Editing a nanobody against a bacterial YCII-related protein

The surface this nanobody covers is a helical stretch of its target, together with a neighboring strand and loop. The target is a bacterial YCII-related domain-containing protein, and the sequence may represent just one domain of it. All structures and binding effects described here are computed, and none has been measured.

Target sequence: MSQRIAYVYFMDDKPQQIAEQIAAHIDYWKTAELSNYEGGPFSDHSGGLILFDAEDLENAQQIVEQDPFQKYQLLHCHRLKVWLPE

Starting nanobody: QVKLEESGGGSVQAGGSLRLSCAASGHIRIAVDWGWFRQVPGKEREGVARIYIFGGGTWYADSVRDRFTISQDNAKNTVYLQMNSLKLEDTAIYYCTLGIVVFGERPKTKTVWGQGTQVTVSS

This is the structural model for those sequences.
């Protein structure tokens, strides 16, 4: 049984380090081959939204922790939620 | 293919101002940052200013800090460099750059360079 996950993140004030990790961030999410994946930045580039299916919230947490943005502490904040689309 | 075209260069007296523009054309999936570099003949290119698309922020070389301002208009795929209080040592060919992500076996960042615009500051 899988759950629909919503992951929202916002960038810290580390623009050079973020720029250095953009390609690696894209590579990570592409190679993860997640079910029902959709992701991208907000239009003002302040952060982004990533949607995917995972077994549960613990599994989803392990996935997002390996994102270069989290791994190198480039986020001001983030939220990980099980989403119940209507 | 992404192309950059600089404009706004020219001759100006010391203490004057110029505004450079650089427009990108072609297919861009993901842009990362804009930059301005300059080169005096016989010397290596040096970074002048940079503006980051993700997370925001700017960087300036110490020699131009508080005199030059980089700005962008992402809707027009254009970056600007406002150069105030120009000095003789600012004479150079100015190049704009755009960092983009290119997709092949793995995503990589690539720098696209413009062909340059001459800025000449005279006394």
């Amino acid at each position: 049984m899988s759950q629909r996950i919503a992951y929202v993140y916002f960038m810290d004030d580390k623009p050079q380090q973020i720029a250095e990790q953009i390609a690696a961030h894209i590579d990570y999410w592409k190679t993860a081959e997640l079910s029902n994946y959709e992701g991208g930045p907000f239009s003002d580039h302040s952060g982004g939204l990533i949607l995917f299916d995972a077994e549960d919230l613990e599994n989803a947490q392990q996935i997002v922790e390996q994102d270069p943005f989290q791994k190198y502490q480039l986020l001001h904040c983030h939220r990980l939620k099980v989403w119940l689309p209507e | 293919q992404v192309k950059l075209e600089e404009s706004g260069g020219g001759s100006v007296q010391a203490g004057g101002s110029l505004r450079l523009s650089c427009a990108a054309s072609g297919h861009i999936r993901i842009a990362v940052d804009w930059g301005w570099f300059r080169q005096v003949p016989g010397k290596e290119r040096e970074g002048v200013a940079r503006i980051y698309i993700f997370g925001g922020g700017t960087w300036y070389a110490d020699s131009v800090r508080d005199r030059f301002t980089i700005s962008q208009d992402n809707a027009k795929n254009t970056v600007y460099l406002q150069m105030n209080s120009l000095k003789l040592e600012d004479t150079a060919i100015y190049y704009c750059t755009l960092g983009i992500v290119v997709f092949g076996e793995r995503p990589k960042t690539k720098t696209v360079w413009g062909q340059g615009t001459q800025v000449t500051v005279s006394s």

Residues are numbered sequentially along each chain, not by an antibody scheme. At the start, the binder's CDR1 rests I30 against target I26, and V32 against target A19 and I22. CDR2 reaches from target P15 across to P41 and H45, while CDR3 lies along target A23, I26 and D27. Every edit is to the binder, and each variant is made from and compared with the working design, meaning the best one so far.

1. What happens with G57→D/R106→Y? Predicted binding is much weaker. In CDR2, G57 only grazes target P15, while R106 in CDR3 forms a salt bridge with target D27. Tyrosine cannot supply that positive charge, and the aspartate may bring negative charge near target D12 and D13. The variant has no reliable modelled pose, and either edit could be responsible.

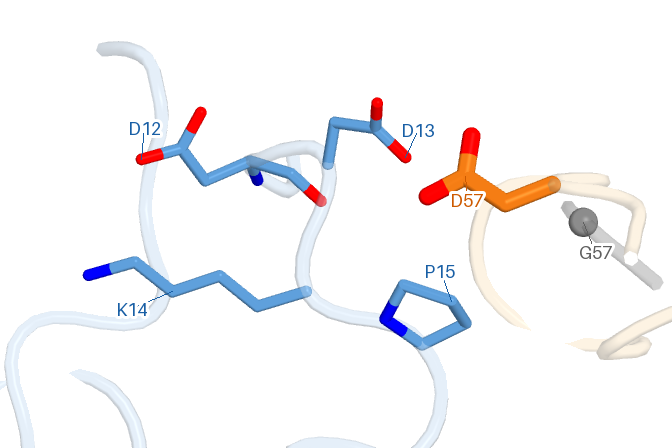
G57→D near target D12, D13, K14 and P15, with the old side chain in gray, the new one in orange and target residues in blue. Only one of the repeated predictions is pictured each time, with dashes for its possible hydrogen bonds; the text goes by what most predictions agree on, which may be fewer bonds.

2. How does T109→W in CDR3 fare? It is computed to be strongly unfavorable. The threonine makes only glancing contact with target A23, and with tryptophan the binder cannot be placed with confidence. A plausible reading is that the large indole has no room beside the helix.

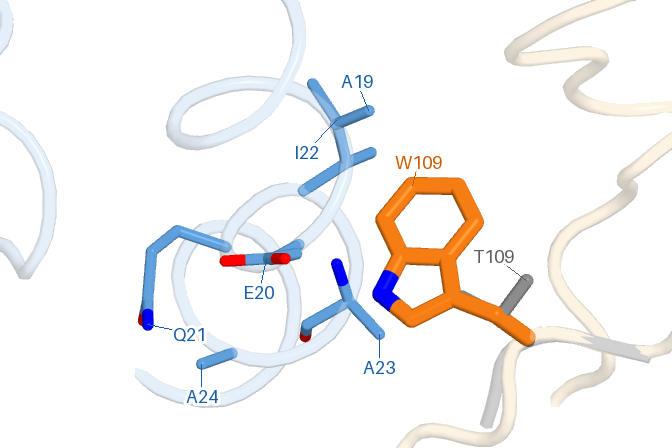
T109→W overlaid on the earlier pose, beside target A19 through A24.

3. What does F54→K/F103→L do? The pair is predicted to weaken binding greatly, and no dependable pose emerges. F54 in CDR2 sits against target I22, P41 and H45, and F103 in CDR3 against target I26. Lysine would put a charge into largely nonpolar surroundings, which seems the harsher change, but leucine also removes a ring and neither edit is tested alone.

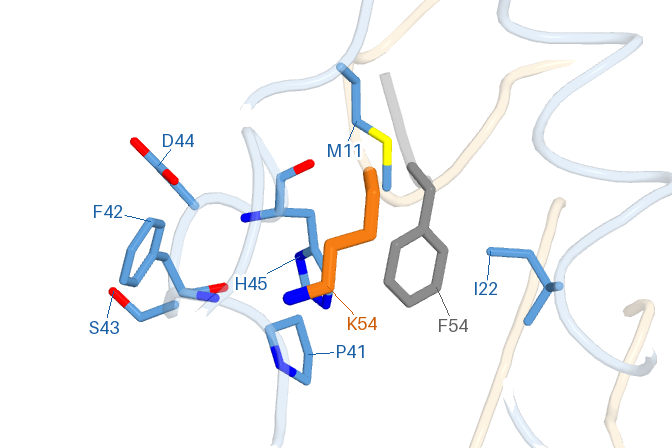
F54→K overlaid on the earlier pose, among target M11, I22, P41 and H45.

4. What follows from G55→P in CDR2? Predicted affinity is higher. Glycine makes a backbone hydrogen bond with target H45, whereas proline, which has no amide hydrogen, lays its ring against target M11, P15 and I18. Binder I53 now bonds to H45 through its backbone, and F54 gains contact with target M11 and I18, although binder P107 loses target A23. The added nonpolar contact, perhaps with a stiffer loop, probably explains the gain. This variant becomes the working design.

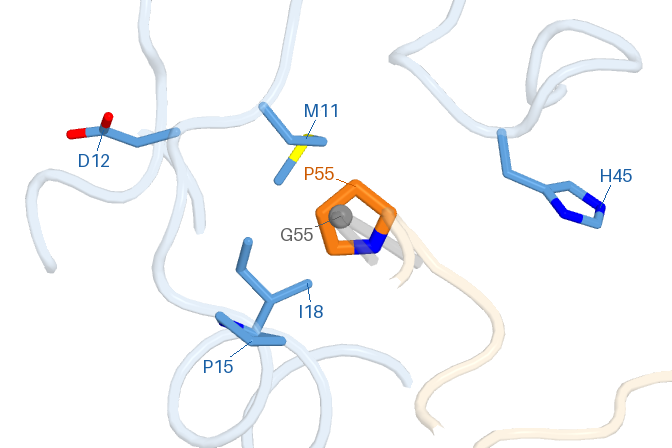
G55→P with target M11, D12, P15, I18 and H45.

5. What is the effect of Y52→G in CDR2? The variant scores far below the working design. Tyrosine spans target P15, Q16 and A19, and glycine has no side chain to cover them. No trustworthy pose remains, suggesting that the ring helps seat the whole loop.

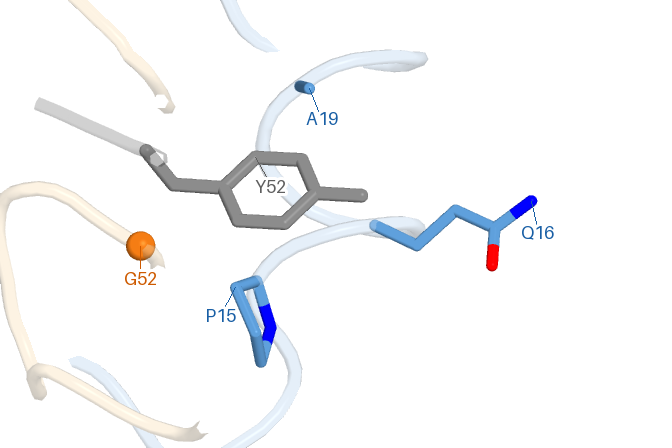
Y52→G opposite target P15, Q16 and A19.

6. How does P107→V/K108→T in CDR3 compare? Predicted binding is stronger. Proline contacts target I26 and D27; valine keeps both, adds target A23 and makes a backbone hydrogen bond to D27, plausibly through the amide hydrogen that proline lacks. Position 108 just brushes A23 with either residue. Binder G104 gains a backbone hydrogen bond to target K30, while binder I30 loses its packing against target I26. The contacts point toward valine, but the edits are not separated, and both are carried forward.

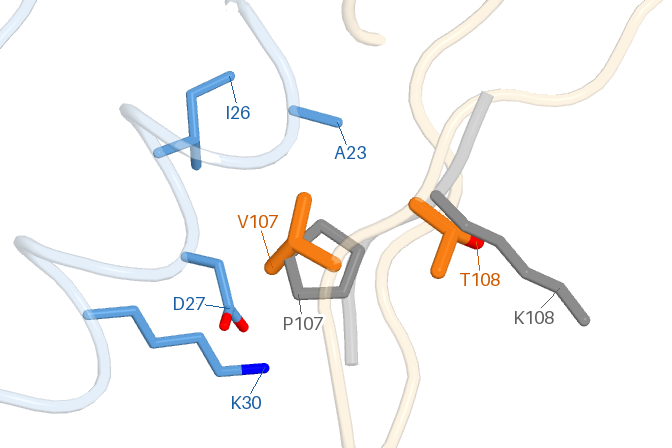
P107→V/K108→T along target A23, I26, D27 and K30.

7. What comes of G56→F/V101→F? Predicted affinity is lower. In CDR2, position 56 goes from skimming target P15 to resting against target H45. In CDR3, position 101 extends its contact from target I26 to I22 and A23 as well, and binder R106 settles against target D27. However, binder V32 loses I22 and binder F103 loses I26. The new rings may be displacing useful neighbors, so the working design stays as it is.

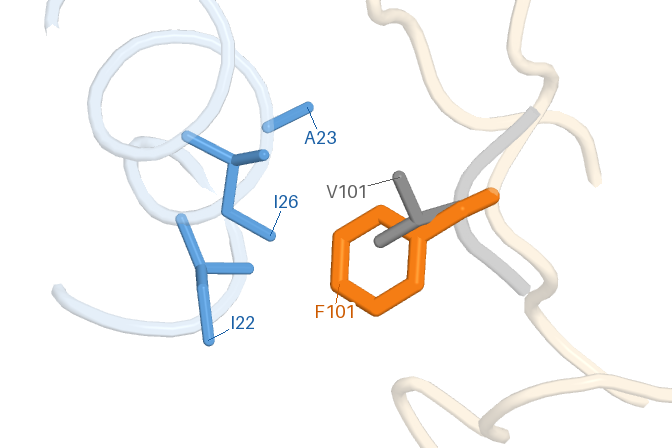
V101→F beside target I22, A23 and I26.

8. What about the charge reversal K110→E in CDR3? Predicted binding is essentially unchanged. Neither residue keeps up any contact with the target, which probably explains why the sign of the charge matters so little. The lysine is retained.

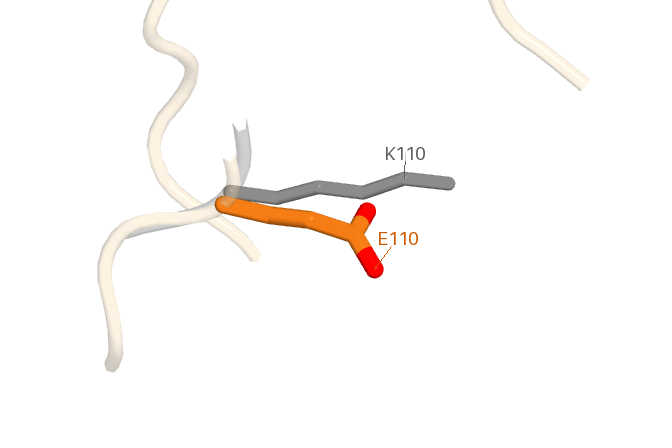
K110→E, with no target residue near enough to be drawn.

9. Where does G56→V leave the binder? It scores about level with the working design. Glycine's faint contact with target P15 disappears, valine finds no lasting partner, and binder P55 loses target M11. These changes evidently cost little, and the glycine stays.

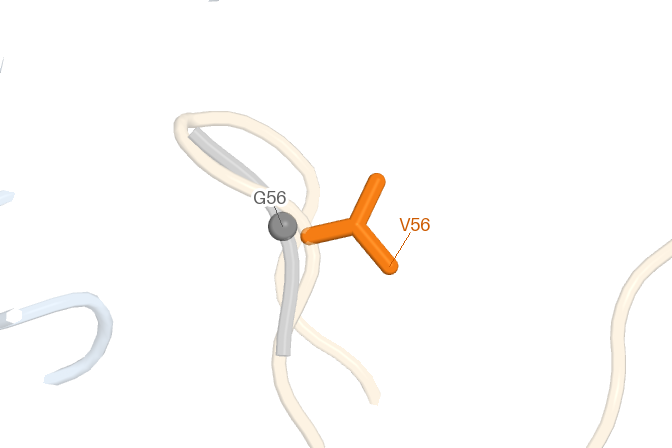
G56→V, with no target residue within drawing range.

10. What happens with Y52→E/V101→I? The combination is computed to be highly unfavorable, and its pose is too uncertain to read. Glutamate replaces the ring over target P15, Q16 and A19 with a charged group, while isoleucine adds one carbon where valine meets target I26. Variant 5 makes the lost tyrosine the likelier cause, though the isoleucine cannot be judged separately.

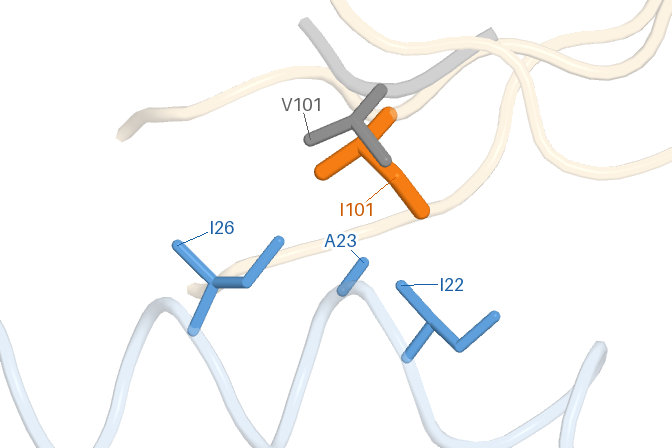
V101→I overlaid on the earlier pose, next to target I22, A23 and I26.

11. How does Y52→Q/G56→D fare? Predicted affinity is far lower. Glutamine touches target P15 and hydrogen-bonds to its backbone, but gives up the tyrosine's contacts with Q16 and A19. The aspartate, replacing a glycine that scarcely reaches P15, touches and hydrogen-bonds to target H45. Meanwhile binder P55 loses target M11 and P15, and binder V32 loses target I22. The new polar contacts apparently do not repay the lost packing.

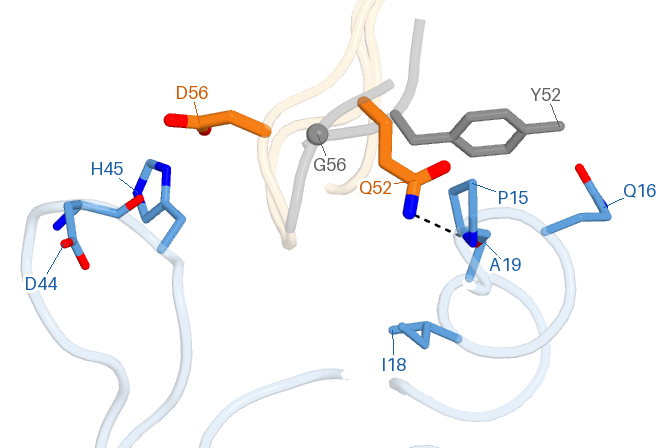
Y52→Q/G56→D with target P15, Q16, A19 and H45.

12. What does Y52→L do? It is predicted to weaken binding sharply. Leucine holds target P15 and Q16 but not A19, and the losses spread: binder V32 and F54 both leave target I22, and F54 also leaves target P41. Being nonpolar is therefore not enough here. The tyrosine's length and flat shape seem to keep neighboring residues in position.

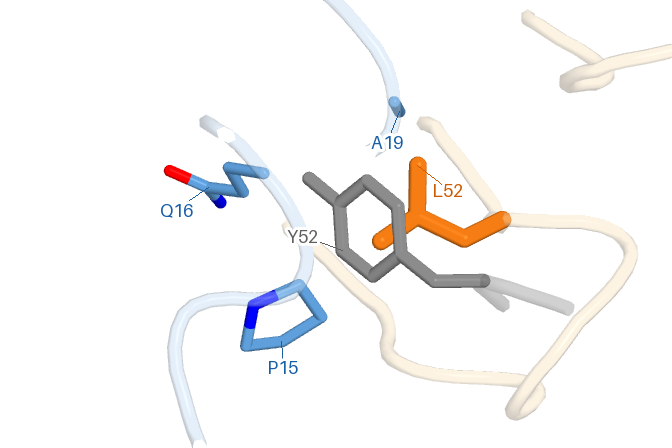
Y52→L facing target P15, Q16 and A19.

13. What results from A31→K/V32→I in CDR1? This variant scores above the working design. Position 31 has no persistent target contact before or after, and position 32 trades target I22 for A19. The larger isoleucine may fit the helix surface better, but the contacts do not clearly explain the gain, and the lysine could act indirectly. Both edits join the working design.

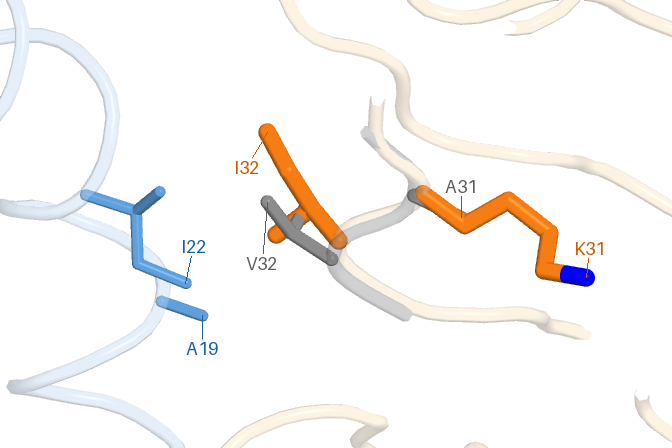
A31→K/V32→I near target A19 and I22.

14. What is the effect of I32→T/G104→Y? It is computed to be unfavorable. Threonine meets target I22 instead of A19, and binder F54 loses target M11. Tyrosine in CDR3 keeps the backbone hydrogen bond that glycine makes to target K30, but adds no packing. A smaller, more polar residue may suit the nonpolar helix face poorly, though the cost cannot be assigned to one edit.

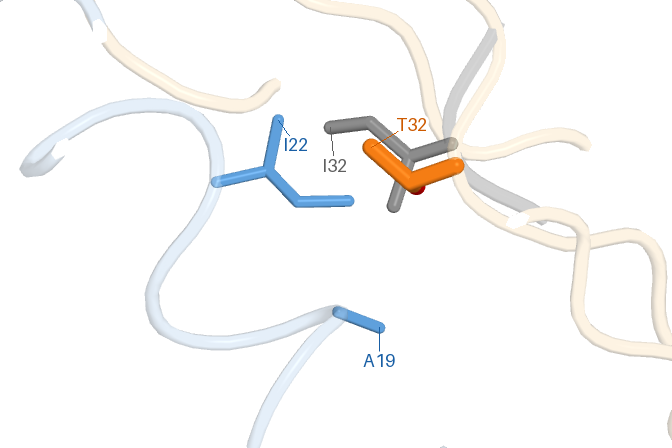
I32→T beside target A19 and I22.

15. How does Y52→N/T109→V compare? Predicted binding is far weaker, with no convincing pose. Asparagine is probably too short and polar to cover target P15, Q16 and A19 as tyrosine does. Valine is close in size to the threonine that grazes target A23, so the earlier variants make position 52 the main suspect.

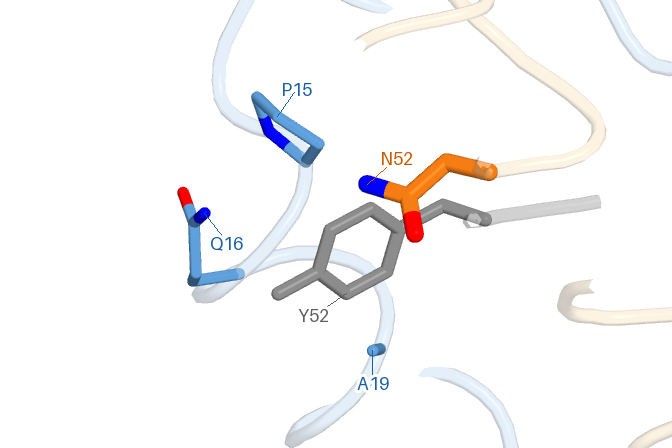
Y52→N opposite target P15, Q16 and A19.

16. What comes of I30→R/T109→I? Predicted affinity stays about the same. Binder I30 hardly reaches target I26, while the longer arginine extends to target P41. Isoleucine at 109 turns a marginal contact with target A23 into a firmer one, suggesting room for a moderate side chain where tryptophan is not tolerated. The new contacts bring no net gain, and neither edit is kept.

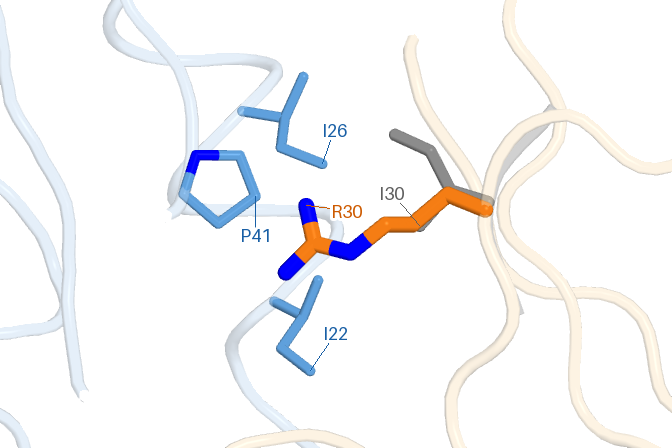
I30→R with target I22, I26 and P41.

17. What happens with G104→W/T109→S? The pair is predicted to weaken binding greatly. The binder shifts on the target, and position 104 exchanges its backbone hydrogen bond to target K30 for tryptophan contacts with target G40 and P41. Serine loses threonine's light touch on target A23. Since tyrosine at 104 preserves the K30 bond, the still larger indole may be forcing the move, although the serine could contribute.

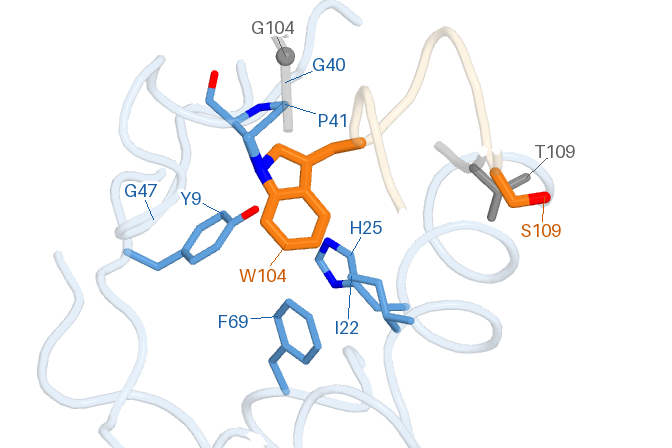
G104→W/T109→S with the old binder overlaid on the new pose, near target Y9, I22, G40, P41 and F69.

The best design overall is variant 13, which carries A31→K/V32→I/G55→P/P107→V/K108→T. Its predicted binding is far stronger than that of the starting nanobody, and its interface is modelled with confidence.

Final nanobody: QVKLEESGGGSVQAGGSLRLSCAASGHIRIKIDWGWFRQVPGKEREGVARIYIFPGGTWYADSVRDRFTISQDNAKNTVYLQMNSLKLEDTAIYYCTLGIVVFGERVTTKTVWGQGTQVTVSS

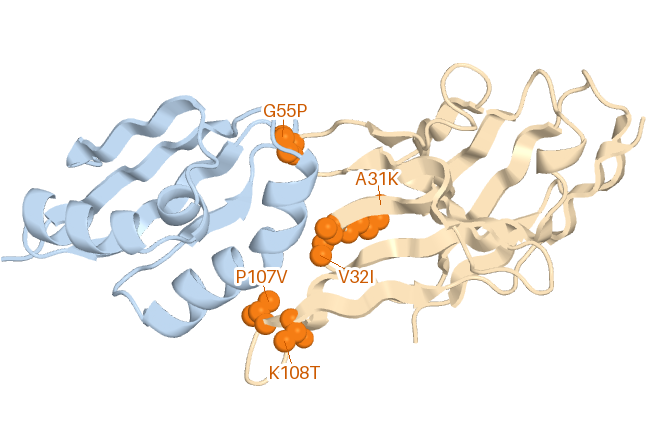
The final complex, with the target in pale blue, the binder in pale orange and side chains that differ from the start as orange spheres.

Against this target, the predictions favor a largely nonpolar CDR2. Binder Y52 covers target P15, Q16 and A19, and every variant lacking it scores far lower. Binder F54 sits among target M11, I18, I22, P41, H45, G47 and F69, a setting that suits a hydrophobic ring. Proline at 55 adds contact with target M11, P15 and I18, while the backbone of binder I53 bonds to target H45.

Along the helix, the predictions favor branched nonpolar side chains: binder I32 against target A19, V101 beside F103 on target I26, and V107 across target A23, I26 and D27. The charged end of this surface is met by a salt bridge from binder R106 to target D27, and by backbone hydrogen bonds from V107 to D27 and from G104 to target K30. Support for these residues comes from contacts and paired edits, so their individual worth is less certain.

The predictions argue most clearly against replacing Y52 or putting tryptophan at 109. More tentatively, they disfavor a charge at 54, loss of the arginine at 106, a polar residue at 32 and bulky rings at 101 or 104, while valine at 56 and glutamate at 110 make little difference.